Reading a minibinder interface on NirD

How can a small protein grip a surface where acidic side chains, exposed backbone and oily patches lie side by side? That is the problem posed by this site on NirD, the small subunit of nitrite reductase from Pseudomonadota. All structures and outcomes here are model predictions, and none has been checked by experiment.

Target sequence: MMWKNICKASELDQDQGVSVTVEGKEIGVFLVDEKPYAIADICPHAYARLSQGFVDGDTVECPLHEAVFEIKTGKCTKGPGSDVTIYPIQIVDGQVQIQL

Starting binder, 94 residues: MKVKEKIYKSNDDKLQAVIDVLEEEGYIIRAKEKKDENGNTKIKLAAIKIEGENRIDTFSIKFEYEDGELEVVIYKNDDPDFEKVLDKLIKVLQ

Each candidate carries substitutions in the binder and is compared with the parent sequence, the best design up to that point.

1. Ser60, on binder strand 4, hydrogen-bonds to the target's Gln16 and Gln52. What does Ser60Met do? Result: It is predicted to improve binding and enters the parent sequence. Methionine lies against both glutamines and reaches the target's Phe54, so the added nonpolar contact probably outweighs the lost hydrogen bonds.

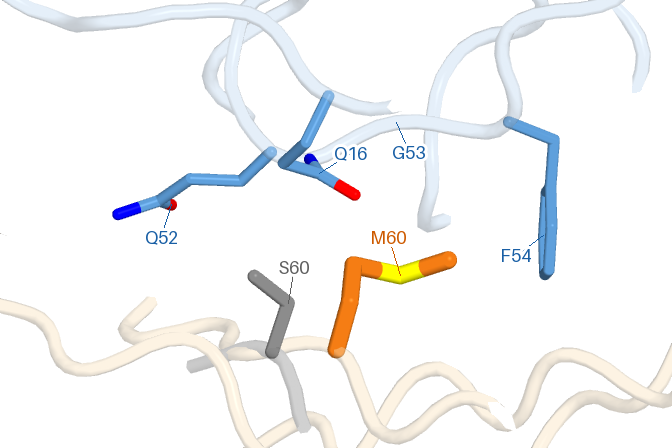
Ser60Met near the target's Gln16, Gln52 and Phe54, with the old side chain gray, the new one orange and target residues blue. Each close-up shows one of several predicted models, with close polar atoms joined by dashes; some don't hold up in repeat predictions, and the text doesn't count them.

2. Lys32, on strand 2, rests on the target's Phe54 and forms a salt bridge with its Glu61. How does Lys32Tyr fare? Result: It scores below the parent sequence. Tyrosine keeps the Phe54 contact and hydrogen-bonds to the target's Asp56, but this apparently cannot replace the charge pair.

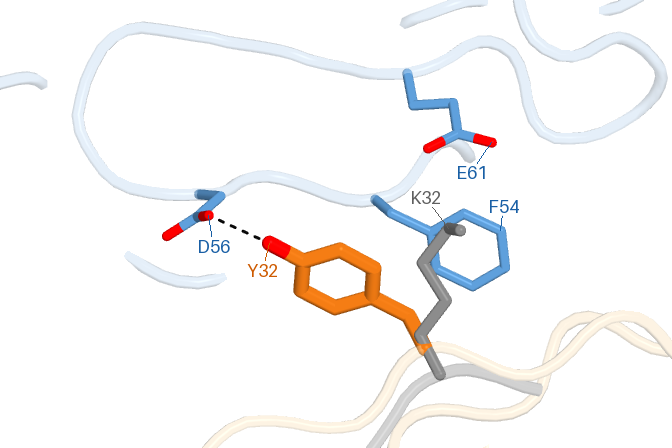
Lys32Tyr with target residues Phe54, Asp56 and Glu61.

3. On strand 2, Arg30 touches the target's Phe54, Pro63 and Leu64, pairs with its Glu61 and hydrogen-bonds to the backbone of Cys62 and Pro63. Binder Lys34 pairs with the target's Asp56. What follows from Arg30Gln/Lys34Leu? Result: The pair is expected to hurt. Gln30 retains only Phe54 and Leu34 has no lasting contact, so either lost charge could be responsible.

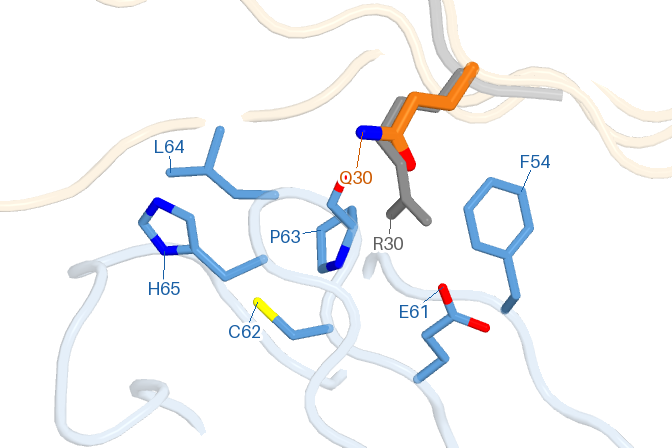
Arg30Gln with the target's Phe54 and Glu61 through His65.

4. Lys62, on strand 4, pairs with the target's Asp15, while loop residue Asn77 grazes its Gln52. What about Lys62Met/Asn77Asp? Result: This candidate comes out behind in the prediction. Met62 only brushes Asp15, and Asp77 hardly reaches the target's Arg49. The missing salt bridge is a plausible cause, though not isolated.

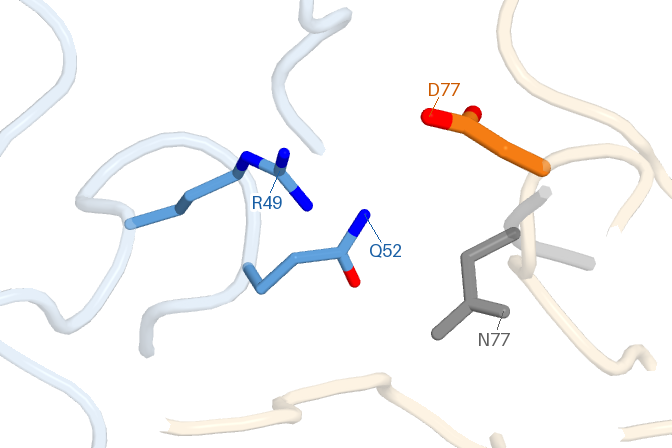
Asn77Asp beside the target's Arg49 and Gln52.

5. Arg30 has its polar network, and Thr58, on strand 4, touches the target's Gln52 and Pro63, with a backbone hydrogen bond to Gln52. How does Arg30Tyr/Thr58Leu compare? Result: It scores far below the parent sequence. Leu58 still touches both residues, but Tyr30 meets only the target's Phe54, suggesting that arginine's polar bonds are missed.

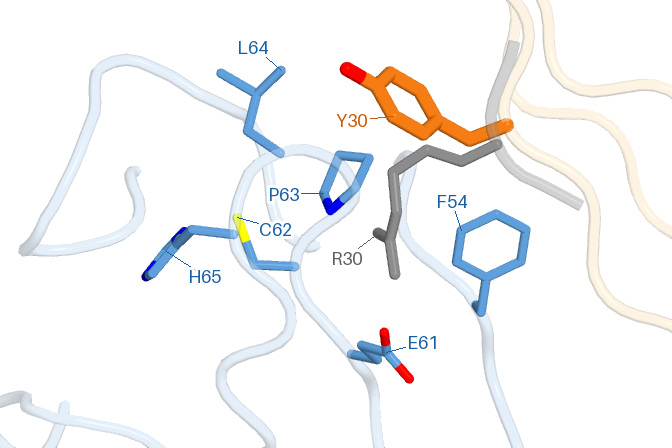
Arg30Tyr with the target's Phe54 and Glu61 through His65.

6. Asn77 sits at the edge of the interface, just skimming the target's Gln52. What does Asn77Phe do? Result: The prediction is essentially unchanged, and the parent sequence stays. The ring settles against the target's Gln16 and Gln52 while binder Met60 loses Gln52, so contact may simply be redistributed.

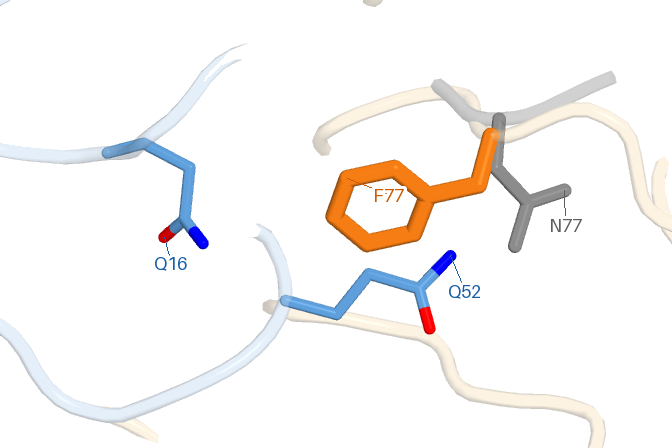
Asn77Phe beside the target's Gln16 and Gln52.

7. Arg30 binds the target's Glu61 and nearby backbone, and Thr58 meets its Gln52 and Pro63. What happens with Arg30Phe/Thr58Ile? Result: The combination is predicted to impair binding severely. Ile58 keeps both neighbors, but Phe30 scarcely reaches the target's Phe54. A ring with no charge or hydrogen-bond donors seems a poor match here.

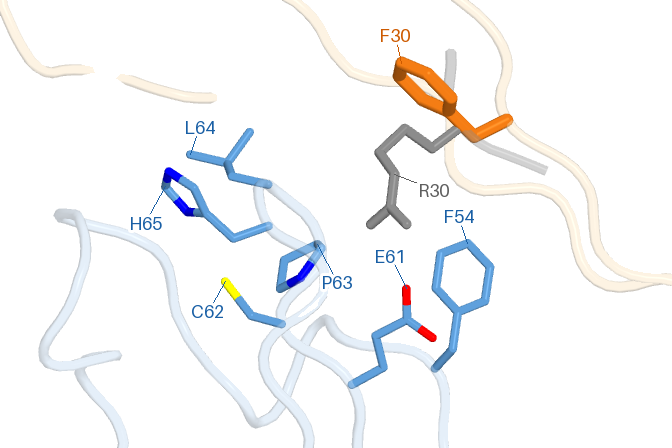
Arg30Phe with the target's Phe54 and Glu61 through His65.

8. Binder Asn54, on strand 4, lies against the target's Tyr47, and Arg30 holds its Glu61. How does Arg30Trp/Asn54Phe fare? Result: It scores below the parent sequence. Trp30 covers the target's Phe54 and Leu64, and the new phenylalanine keeps Tyr47. Arginine's polar bonds are again absent, the likeliest cost.

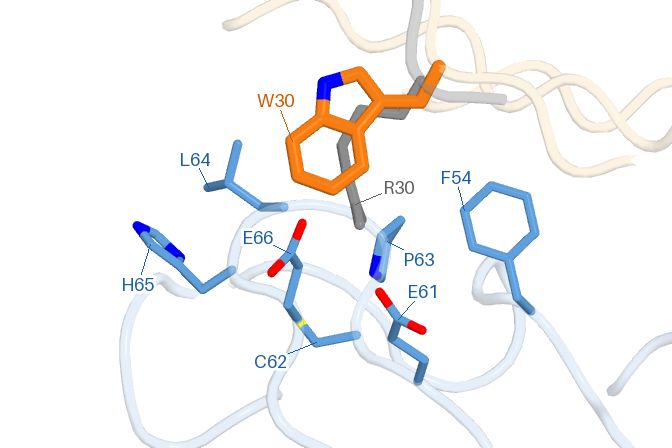
Arg30Trp with the target's Phe54 and Glu61 through Glu66.

9. On strand 3, Lys44 touches the target's Phe54 and hydrogen-bonds to its Asp15 backbone, while Ile48 touches its Leu64. What does Lys44Pro/Ile48Val do? Result: It comes out about level and is not kept. Pro44 retains Phe54, and Val48 meets the target's Pro63 and Leu64. New nonpolar contacts may offset the lost hydrogen bond and the salt bridges lost by binder Lys34 and Lys62.

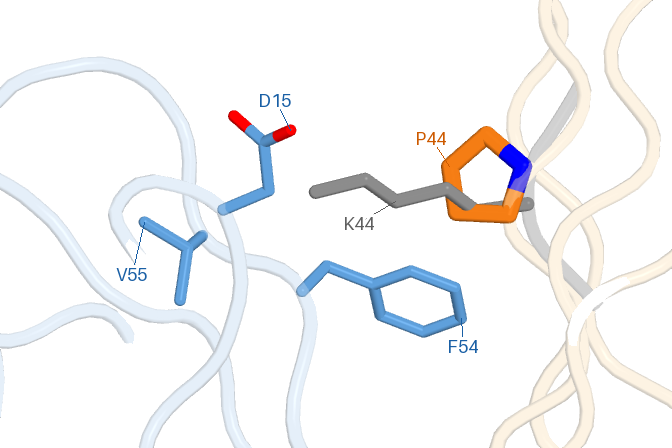
Lys44Pro near the target's Asp15, Phe54 and Val55.

10. Thr58 contacts the target's Gln52 and Pro63, whereas loop residue Asp79 has no regular partner. What about Thr58Val/Asp79Ser? Result: The pair is expected to help, and both substitutions are carried forward. Val58 keeps both neighbors, Ser79 stays clear, and binder Asp78 gains a salt bridge to the target's Arg49. A nonpolar group of threonine's size, or the rearranged loop charges, could explain the gain.

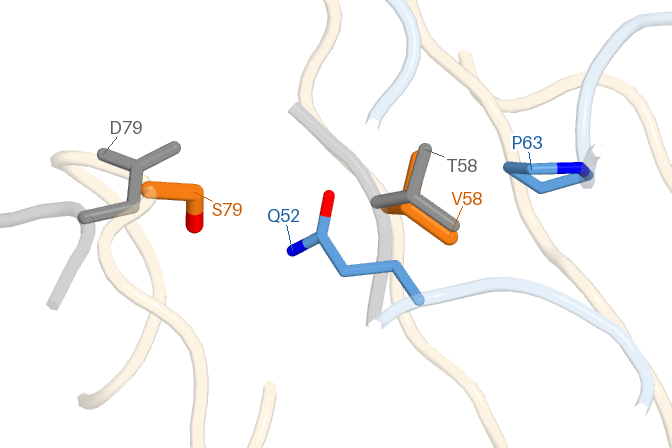
Thr58Val/Asp79Ser with the target's Gln52 and Pro63.

11. Ala31, on strand 2, makes no persistent contact. Lys44 touches the target's Phe54 and hydrogen-bonds to its Asp15 and Val55 backbone. How does Ala31Lys/Lys44Met compare? Result: It comes out ahead in the prediction and becomes the parent sequence. Met44 lies against Asp15 and Phe54, Lys31 brushes Phe54, and binder Lys42 now reaches Asp15. Closer packing may contribute, as may the charge moved to position 31.

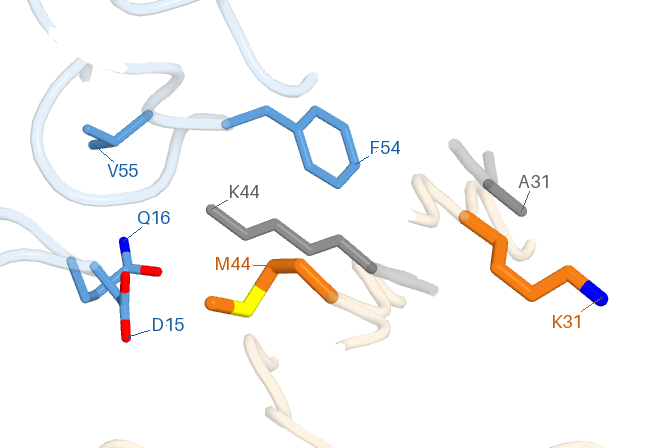
Lys44Met/Ala31Lys near the target's Asp15, Gln16, Phe54 and Val55.

12. Binder Asn54 now only grazes the target's Tyr47. What does Asn54Lys do? Result: It scores about the same and is left out. Lysine leans on the ring, but this peripheral contact seems to count for little.

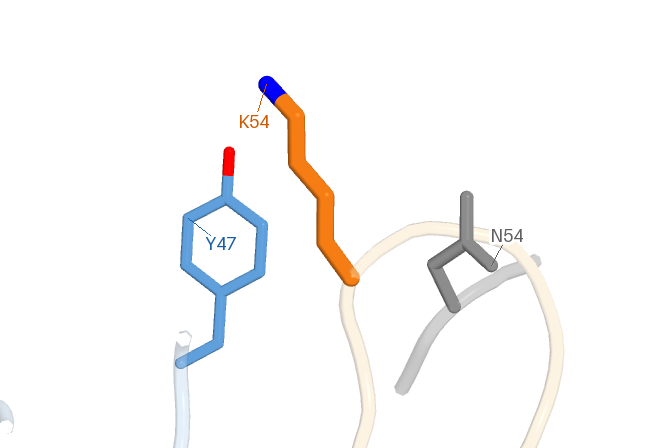
Asn54Lys beside the target's Tyr47.

13. Lys2, on strand 1, pairs with the target's Asp13, and Thr41, on strand 3, has no stable contact. What follows from Lys2Arg/Thr41Ile? Result: Predicted binding hardly moves, so the parent sequence stands. Arg2 preserves the salt bridge and Ile41 remains off the interface, suggesting that either positive residue serves.

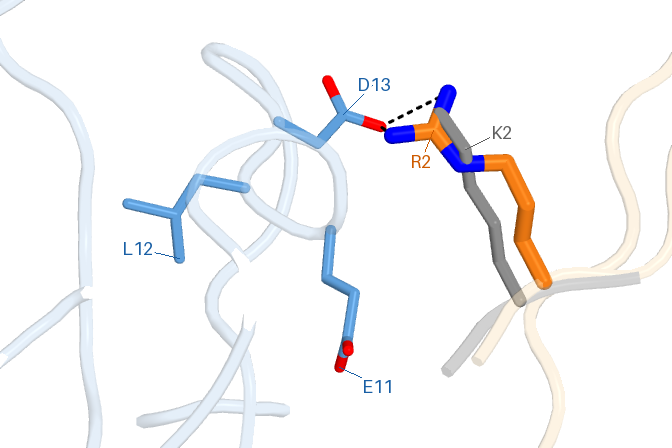
Lys2Arg near the target's Glu11, Leu12 and Asp13.

14. Ala46, on strand 3, sits against the target's Phe54, and Glu64, on strand 4, lies near its like-charged Asp15. How does Ala46Trp/Glu64Lys fare? Result: It falls far behind in the prediction. Trp46 hydrogen-bonds to the target's Gln16 and Gly53 backbone, but the binder shifts and its Arg30 loses its bonds to the target backbone. Lys64 finds no partner. The bulky ring probably forces the move.

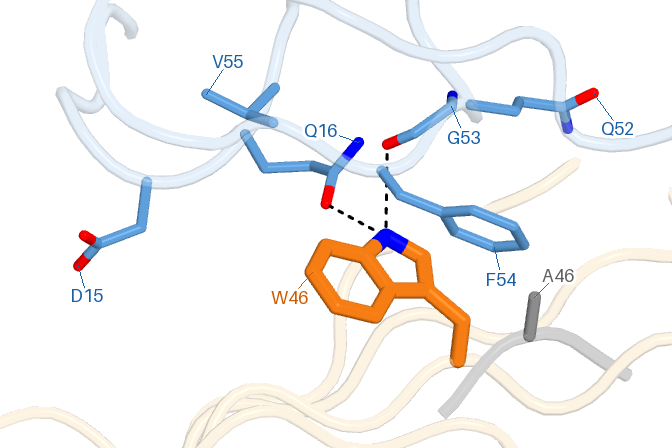
Ala46Trp among the target's Asp15, Gln16 and Gln52 through Val55.

15. Val58 touches the target's Gln52, and Lys62 pairs with its Asp15. What about Val58Ala/Lys62Arg? Result: The pair is predicted to impair binding. Arg62 bridges the target's Asp13 and Asp15, and Ala58 keeps Gln52, yet binder Ile56 loses the target's Tyr47 and Ala48. Alanine may be too small to support that region.

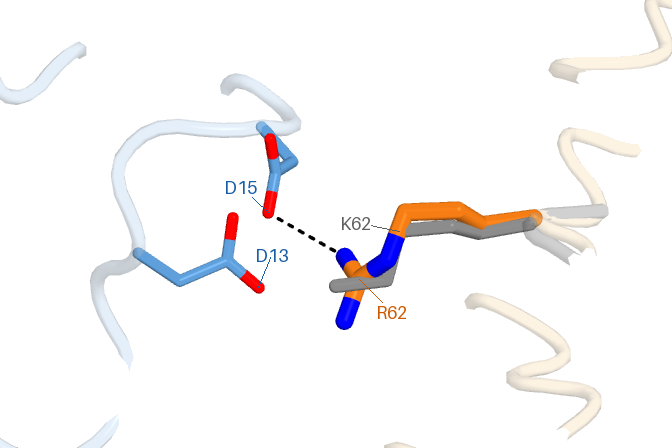
Lys62Arg with the target's Asp13 and Asp15.

16. Lys32 pairs with the target's Glu61, and both it and Ala46 touch the target's Phe54. What does Lys32Glu/Ala46Leu do? Result: It is expected to hurt badly. Glu32 puts a negative charge next to Glu61. Leu46 spreads over the target's Gly53, Phe54 and Pro63, while binder Met60 loses Phe54. Repulsion and crowding may both contribute.

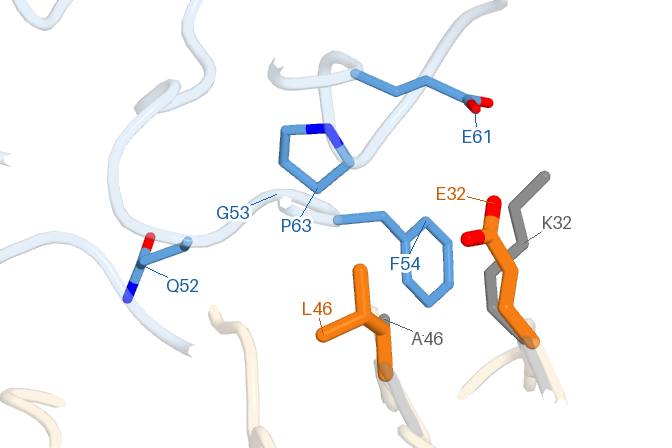
Ala46Leu/Lys32Glu with the target's Gln52 through Phe54, Glu61 and Pro63.

17. With Val58 against the target's Gln52 and Lys62 against its Asp15, how does Val58Tyr/Lys62Arg compare? Result: It scores far below the parent sequence. Tyr58 reaches the target's Arg49 and Pro63 and Arg62 keeps Asp15, but binder Lys42, Met44 and Ile56 lose contacts. Candidate 15 shares Arg62 and suffers less, which points to tyrosine, probably through its bulk.

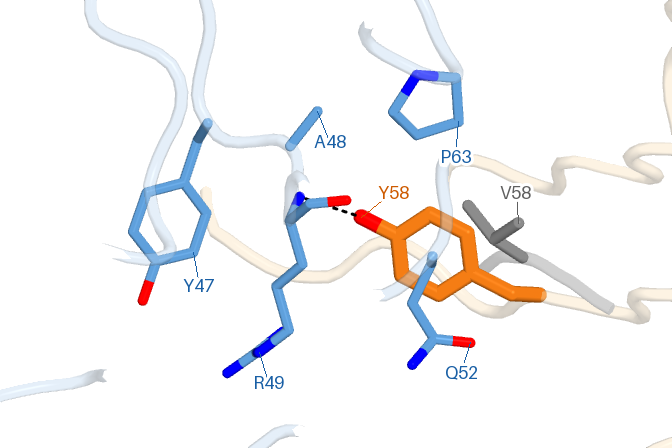
Val58Tyr among the target's Tyr47, Ala48, Arg49, Gln52 and Pro63.

18. Lys31 brushes the target's Phe54, and Asn77 its Gln52. What happens with Lys31Met/Asn77Arg? Result: This candidate comes out behind in the prediction. Both new residues make equally faint contacts, but binder Asp78 loses the target's Arg49. Arg77 may compete for that aspartate, though the loss of Lys31 could also matter.

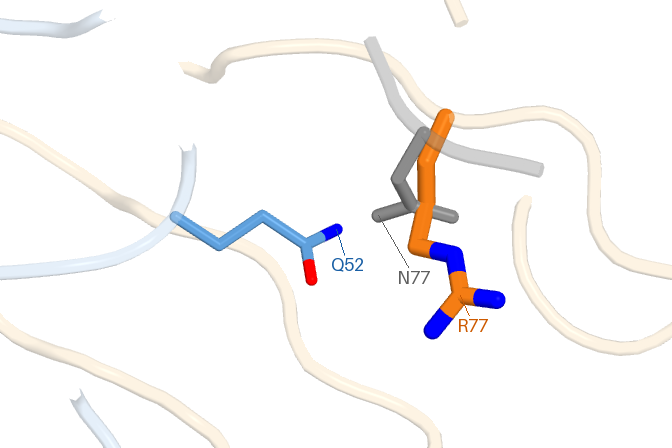
Asn77Arg beside the target's Gln52.

19. Asn38, in a binder loop, has no consistent target contact. What does Asn38Lys do? Result: It makes no clear difference to the prediction and is not adopted. Lysine also stays away from the target, presumably too distant to matter.

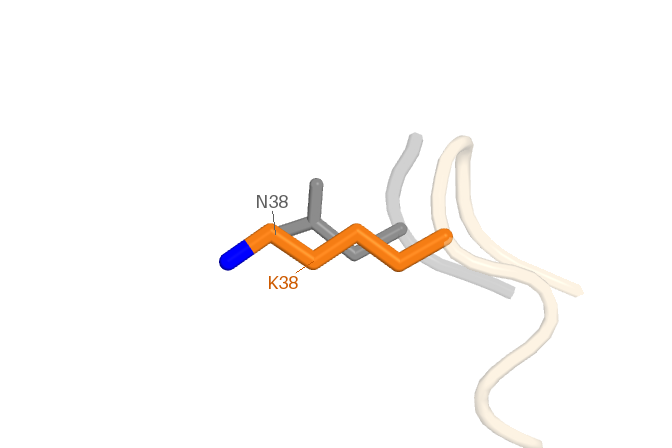
Asn38Lys, with no target residue close enough to be drawn.

The best design overall is candidate 11, carrying Ala31Lys/Lys44Met/Thr58Val/Ser60Met/Asp79Ser. It scores far above the starting binder, and its modelled interface is confident.

Final sequence: MKVKEKIYKSNDDKLQAVIDVLEEEGYIIRKKEKKDENGNTKIMLAAIKIEGENRIDVFMIKFEYEDGELEVVIYKNDSPDFEKVLDKLIKVLQ

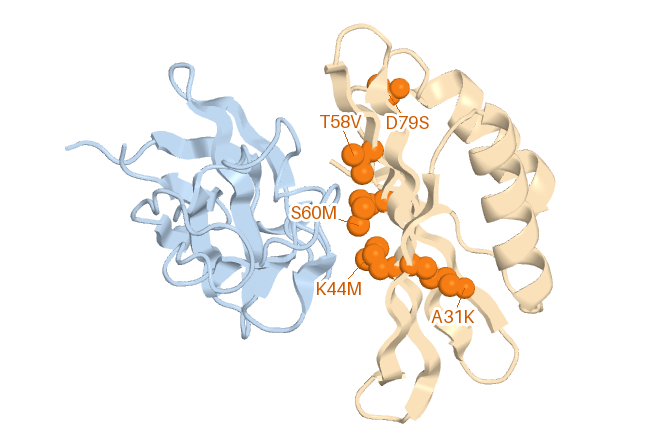
The final complex, with the target pale blue, the binder pale orange and side chains that differ from the start as orange spheres.

What does this target want? The predictions favor a nonpolar center around its Phe54 and Gln52, with flexible methionines at binder positions 44 and 60, a small alanine at 46 and a compact valine at 58. Binder Ile56 covers the target's Tyr47 and Ala48. Among the gains, only Ser60Met is tested alone.

Around that center, the predictions favor complementary charges. Binder Arg30 and Lys32 meet the target's Glu61, with the arginine also bonding to backbone. Binder Lys2, Lys42 and Lys62 meet the target's Asp13 and Asp15, and binder Asp78 meets its Arg49. The predictions disfavor replacing Arg30 or Lys32 and putting bulky groups at 46 or 58, although most of that evidence comes from paired substitutions. Extra contact at the rim, as at binder positions 54 and 77, brings no predicted gain.